Shaping a minibinder against Actinobacillus MIF

Our site centres on a phenylalanine, whose ring projects from a strand near the end of the target chain. That target is macrophage migration inhibitory factor (MIF) from Actinobacillus, and its partner was a 75-residue minibinder. Every structure and change in binding here was computed, with nothing measured at the bench.

The target sequence: MPFLFLKTNVAISPEQEVKLKTAFGKAIALVPNKSEAVLMMELQDNARMWLRGSQPPMAFIKLSLFANPQHLGYPELTAMLTQQVAEILPILPENVYIQFDDIQAWGVNGFYLE

The starting binder: RKVTVNENVQYTAAELIEFAKLLRGEFGGMSDATFESYVGLLRENEDDNAAMIRIMEAFIQDAMDAHDELRRARQ

The two are predicted to dock like this:
């Protein structure tokens, strides 16, 4: 039950939004037993961000996952998500940060899991 | 691992069966026979929300346990 959050200082067009949604939906399958069917995502554009003391086009991705303590698929996701952002948005790969959050408790459909 | 739910929340058997399919895929490791047994229990108890919730709690616990066993076997 993953949640993907992308924040960027550039504008995301409706076409780019669909491309990102589609690309991230495919990428999540790099984590065993995850698919777009269980993926929730939020995309935030036009954010006020700074990197290395300046404001180049940039993106921050946080991926929160339940029940993946071995970090399976994270190196592959790092490469794939960086490539996808750089292909779809005018952002250099060096300006993409990705954080992985191992979540100990998750609520879904009224059920609390830990 | 632990599963908790508010028993006052109302579900249908159809909703819980679809949710069970998603969770089985999410966790992995549960046999077809065990999964089908839980689906059958949900259908048999479709008019008893409290019974369906207890079935789902047991199912989720078994699914998470099967996932943890599969992970340990791969170490």
């Amino acid at each position: 039950m993953p949640f993907l959050f992308l924040k960027t200082n550039v504008a995301i067009s409706p076409e780019q939004e669909v491309k990102l949604k589609t690309a991230f939906g495919k990428a999540i399958a790099l984590v065993p037993n995850k698919s777009e069917a269980v993926l929730m995502m939020e995309l935030q554009d036009n954010a006020r961000m700074w990197l290395r003391g300046s404001q180049p086009p940039m993106a921050f991705i946080k991926l929160s996952l339940f029940a993946n303590p071995q970090h399976l698929g994270y190196p592959e996701l790092t490469a794939m998500l960086t490539q996808q952002v750089a292909e779809i948005l005018p952002i250099l790969p060096e300006n993409v940060y990705i954080q992985f959050d191992d979540i100990q408790a998750w609520g879904v459909n009224g059920f609390y899991l830990e | 691992r632990k599963v908790t739910v508010n028993e006052n929340v109302q579900y249908t058997a159809a909703e819980l069966i679809e949710f069970a399919k998603l969770l089985r895929g999410e966790f992995g490791g549960m046999s077809d026979a065990t999964f089908e047994s839980y689906v059958g229990l949900l259908r048999e108890n479709e008019d008893d929300n409290a019974a369906m919730i207890r079935i789902m709690e047991a199912f989720i616990q078994d699914a998470m346990d099967a996932h943890d066993e599969l992970r340990r076997a791969r170490q």

In the starting model, that ring, the target's Phe111, was surrounded by the binder's Val5, Tyr11, Leu16, Phe19, Met56 and Ile60. A short binder strand paired with the target's Tyr112 and Glu114, while the first helix reached the target's Met1 and Lys34. Each trial mutated the best design so far, which I'll call the template.

In the first trial, Arg1 to Phe with Phe27 to Ser rendered the binder less potent in the prediction. The binder's Arg1 had rested against the target's Glu114, and Phe27 against Phe66, Ala67 and Leu113. The variant could not be placed reliably. A small, polar serine would probably leave that greasy patch uncovered, though either mutation could have contributed.

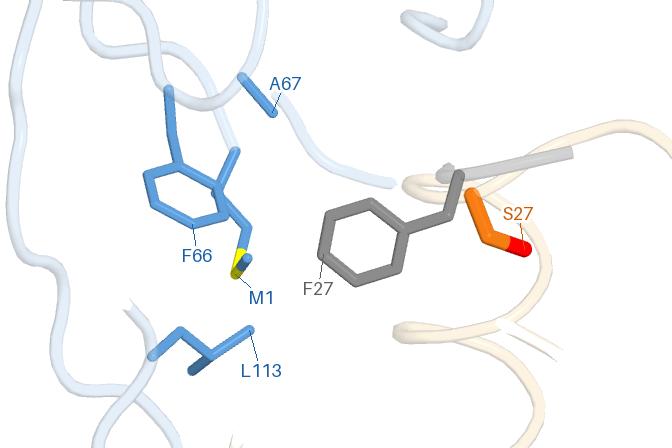
Phe27 to Ser, with the old side chain gray, the new one orange, and the target's Met1, Phe66, Ala67 and Leu113 blue. Only one of the repeated predictions is pictured each time, with dashes for its possible hydrogen bonds; only those that persist from model to model count as bonds in the text.

With Gly28 to Pro installed, the design was predicted to be a superior binder. This loop glycine had only grazed the target's Asn33, whereas proline settled against it and may have stiffened the loop. Elsewhere, among other shifts, the binder's Glu26 reached the target's Val38, and Arg71 replaced His67 in hydrogen bonding to the backbone of the target's Ala67. This became the template.

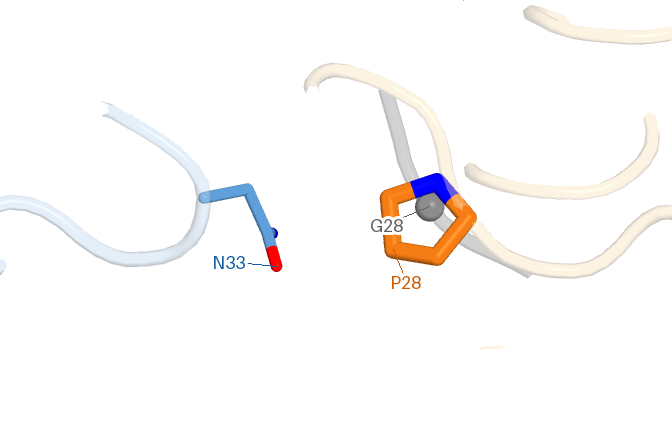
Gly28 to Pro, beside the target's Asn33.

Let's talk about Phe19 to Thr with Ile53 to Met. The pair hurt predicted binding badly. From the first helix, Phe19 had covered the target's Val108, Asn109 and Phe111, while Ile53, in the third, had only brushed Phe111. No dependable arrangement emerged. I suspect threonine was too short and polar to replace the ring, but the mutations were not tested separately.

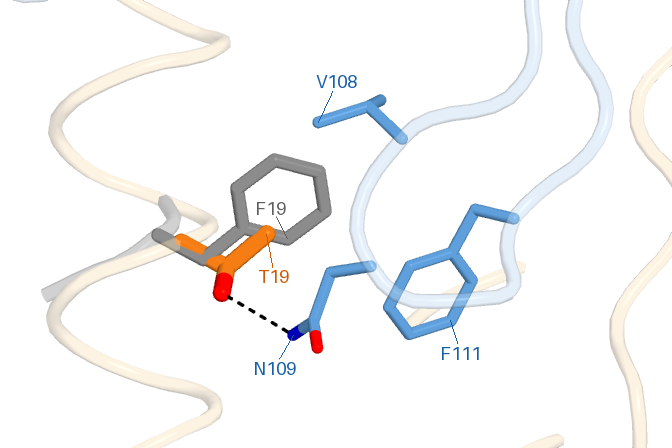
Phe19 to Thr, with the target's Val108, Asn109 and Phe111.

The binder with Pro28 to Asn was expected to bind less avidly than the template. Asparagine exchanged proline's packing against the target's Asn33 for a hydrogen bond to it, and the binder's Arg71 lost its bond to the target's Ala67. A hydrogen bond that competes with water may have been poor compensation for a rigid ring.

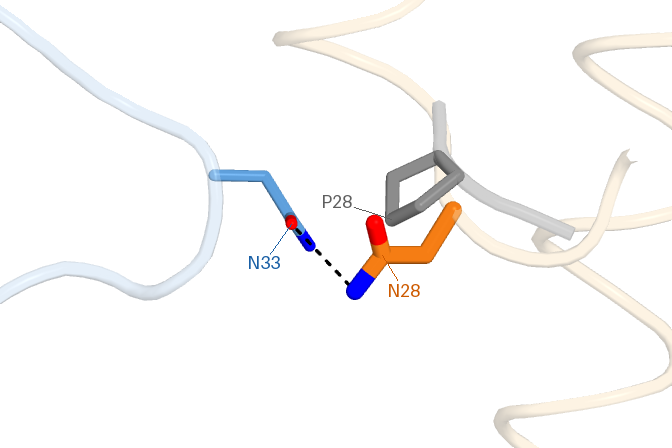
Pro28 to Asn, next to the target's Asn33.

Ile60 to Arg with Arg71 to Tyr rendered the binder far less potent, as modelled. Both sat in the third helix, where Ile60 had nestled against the target's Phe111 and Leu113, and Arg71 had contacted Ala67 and Pro69. The new contacts could not be established. Forcing a charge into a hydrophobic patch seemed the likelier problem, although the tyrosine could not be cleared.

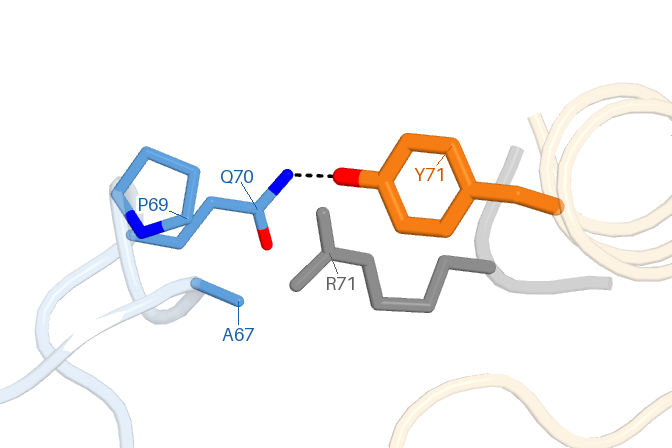
Arg71 to Tyr, near the target's Ala67, Pro69 and Gln70.

With Asn6 to His installed, the design was computed to be a roughly equivalent binder. Either loop residue merely skimmed the target's Gly110. The bond from the binder's Arg71 to the target's Ala67 disappeared at no evident cost, and the template kept Asn6.

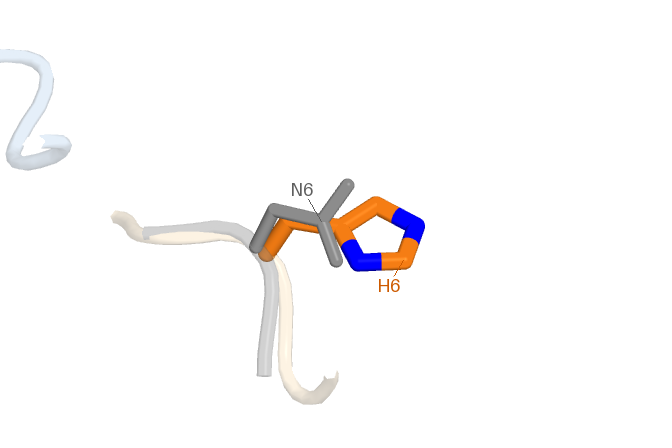
Asn6 to His, with no target residue near enough to draw.

Now consider Pro28 to Ile. It hurt predicted binding. Proline had leaned on the target's Asn33, but the isoleucine variant found no convincing placement. Hydrophobic bulk alone apparently could not substitute, which suggested that proline's shape or its restraint of the backbone mattered.

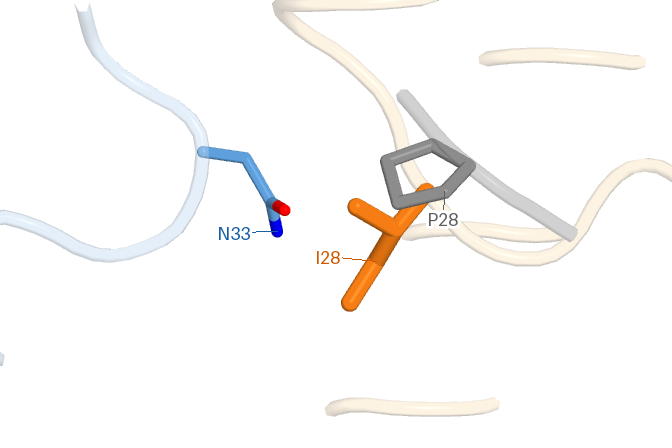
Pro28 to Ile, alongside the target's Asn33.

The binder with Arg1 to Lys and Gly25 to Thr was expected to bind about as avidly as the template. Lysine kept the positive charge and lay against the target's Glu114, which arginine had only brushed in this template. Position 25, in the first helix, stayed at the fringe of the target's Asn33. Neither mutation was kept.

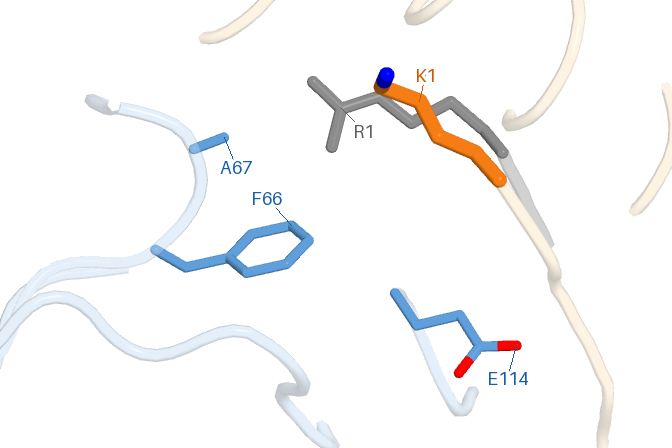
Arg1 to Lys, with the target's Phe66, Ala67 and Glu114.

Tyr11 to Thr with Pro28 to Leu rendered the binder far less potent in the calculation. From its loop, Tyr11 had hydrogen bonded to the backbone of the target's Asn109 and pressed against Phe111, while Pro28 had met Asn33. The resulting complex was too uncertain to read. Losing an aromatic contact and a loop restraint together plausibly compounded the damage.

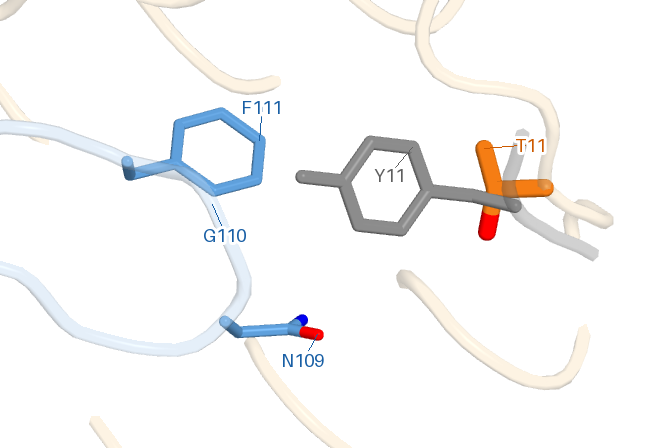
Tyr11 to Thr, by the target's Asn109, Gly110 and Phe111.

With Glu57 to Val and Arg71 to Glu installed, the design was predicted to be a far superior binder. Both lay in the third helix. Position 57 scarcely touched the target's Phe111 before or after, and Glu71 gave up arginine's contacts with Ala67 and Pro69 without forming lasting new ones. These contacts did not explain the gain. Removing a charge near Phe111 may have helped, but neither mutation was isolated. Both entered the template.

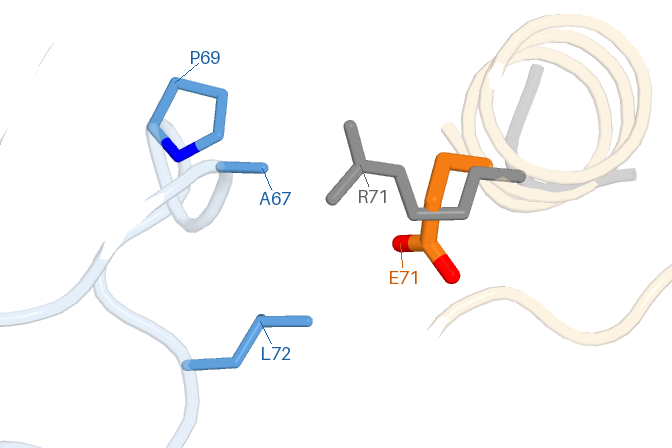
Arg71 to Glu, near the target's Ala67, Pro69 and Leu72.

Let's turn to Gln75 to Asn. It left predicted binding essentially unchanged. The binder's last residue had just reached the target's Gln70, and the shorter amide made no persistent contact, so there was probably little to lose. Gln75 stayed.

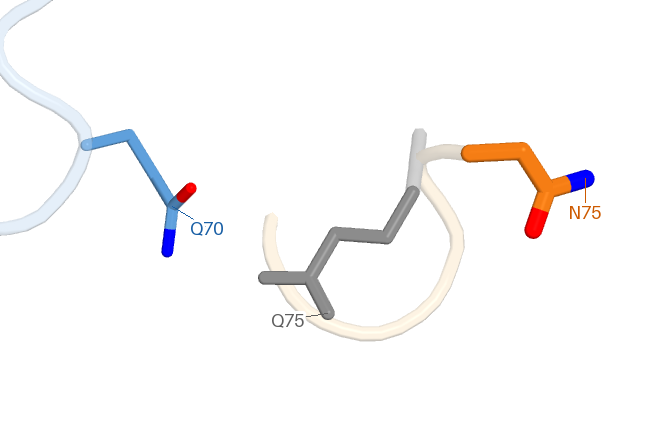
Gln75 to Asn, beside the target's Gln70.

The binder with Thr4 to Lys and Val5 to Ala was expected to bind more avidly than the template. Lys4 preserved the strand's backbone hydrogen bond to the target's Tyr112 and added packing against it, as lysine's long hydrocarbon stem can do with a ring. The smaller Ala5, in the adjoining loop, still met the target's Phe111, and the binder's Met64 picked up contact with the target's Leu113. The credit could not be divided, and both were carried forward.

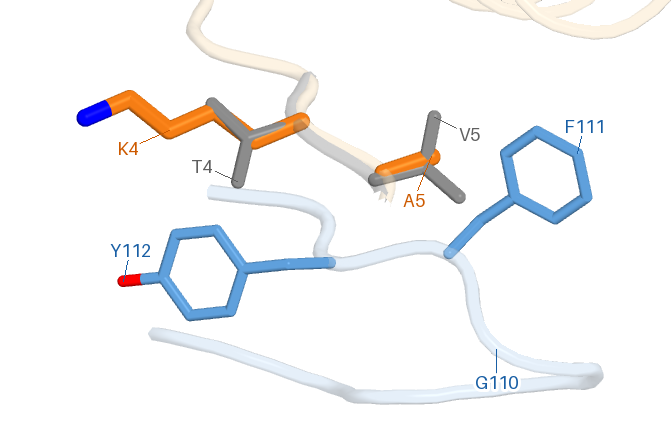
Thr4 to Lys and Val5 to Ala, with the target's Gly110, Phe111 and Tyr112.

Leu16 to Met rendered the binder neither clearly more nor less potent, as modelled. Both side chains reached from the first helix to the target's Phe111, so a similarly sized hydrophobic residue seemed to serve equally well. The template retained leucine.

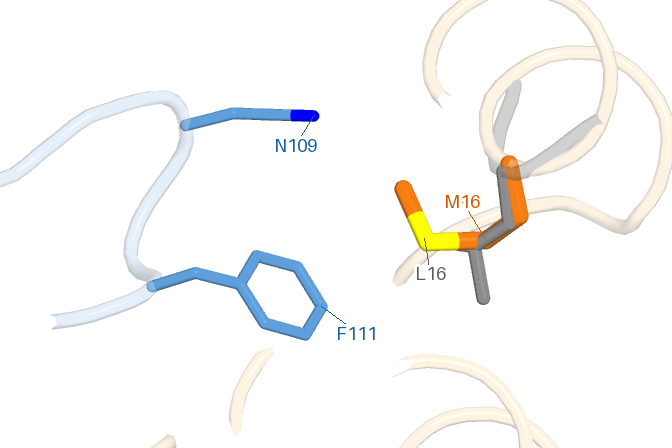
Leu16 to Met, near the target's Asn109 and Phe111.

With Tyr11 to Gln installed, the design was computed to be an inferior binder. Glutamine kept the hydrogen bond to the backbone of the target's Asn109 and added another to that residue, but lost tyrosine's packing against Asn109 and Phe111. Although the binder's Ile53 gained contact with Phe111, the new interactions apparently did not make up for the ring.

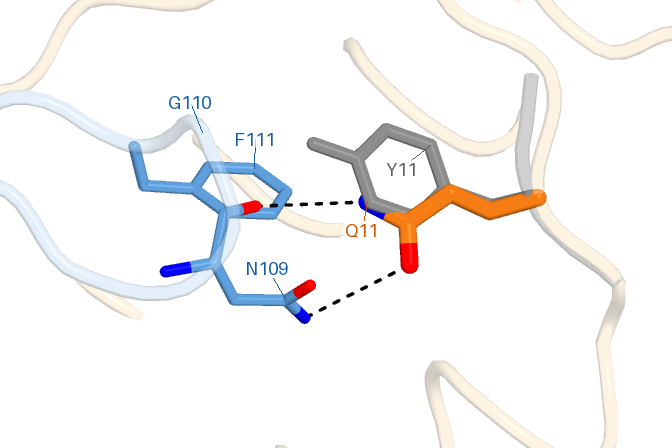
Tyr11 to Gln, with the target's Asn109, Gly110 and Phe111.

Let's talk about Tyr11 to Val. It hurt predicted binding severely. Where tyrosine had engaged the target's Asn109 and Phe111, valine held no stable contact. Glutamine had at least preserved the hydrogen bond, so this position seemed to need reach and a polar group as well as a packing surface.

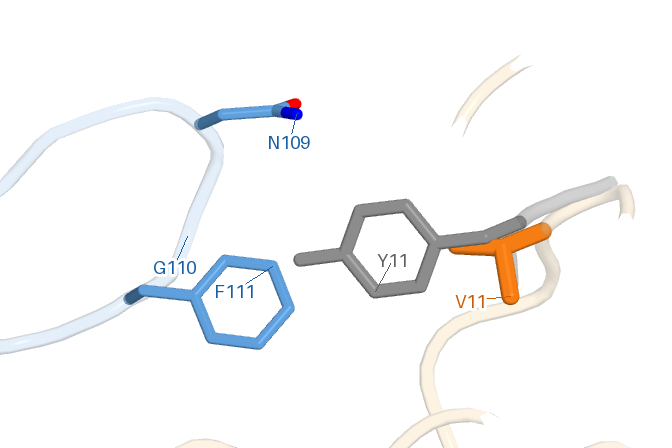
Tyr11 to Val, by the target's Asn109, Gly110 and Phe111.

The binder with Phe19 to Met was expected to bind about as avidly as the template. Methionine covered the same target residues, Val108, Asn109 and Phe111. That suggested hydrophobic bulk mattered more than aromaticity here, consistent with the earlier threonine variant. Phe19 remained.

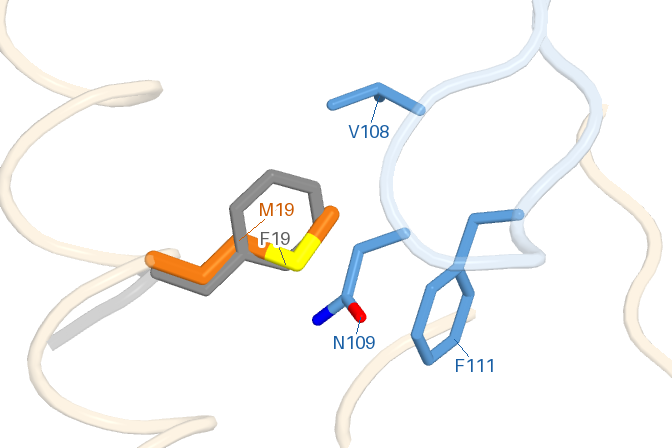
Phe19 to Met, against the target's Val108, Asn109 and Phe111.

The best design overall therefore carried Thr4 to Lys, Val5 to Ala, Gly28 to Pro, Glu57 to Val and Arg71 to Glu. It was predicted to bind far better than the start, with a confidently modelled interface in which Val57 now rested against the target's Phe111.

Its sequence: RKVKANENVQYTAAELIEFAKLLRGEFPGMSDATFESYVGLLRENEDDNAAMIRIMVAFIQDAMDAHDELERARQ

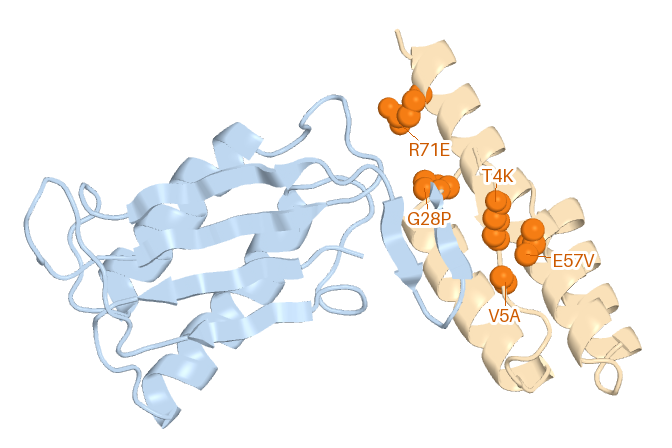
The whole final complex, with the target pale blue, the binder pale orange, and side chains that differ from the start as orange spheres.

So what did this target want? The predictions favored a hydrophobic enclosure around its Phe111, extending toward Leu113 and Phe66. On the binder, that meant tyrosine at 11 for both packing and a hydrogen bond, leucine or methionine at 16, and phenylalanine or methionine at 19, supported by Phe27, Met56, Ile60 and Met64. They also favored proline at 28 against the target's Asn33. Alongside these, binder positions 2 and 4 paired with the target's strand, and Glu26 formed a salt bridge with the target's Lys34. Lys4 with Ala5, and Val57 with Glu71, were favored as pairs.

The predictions argued against giving up the binder's Tyr11 or Pro28, even for an extra hydrogen bond. Less certainly, since these came in paired mutations, they discouraged small polar residues at 19 or 27 and a charge at 60.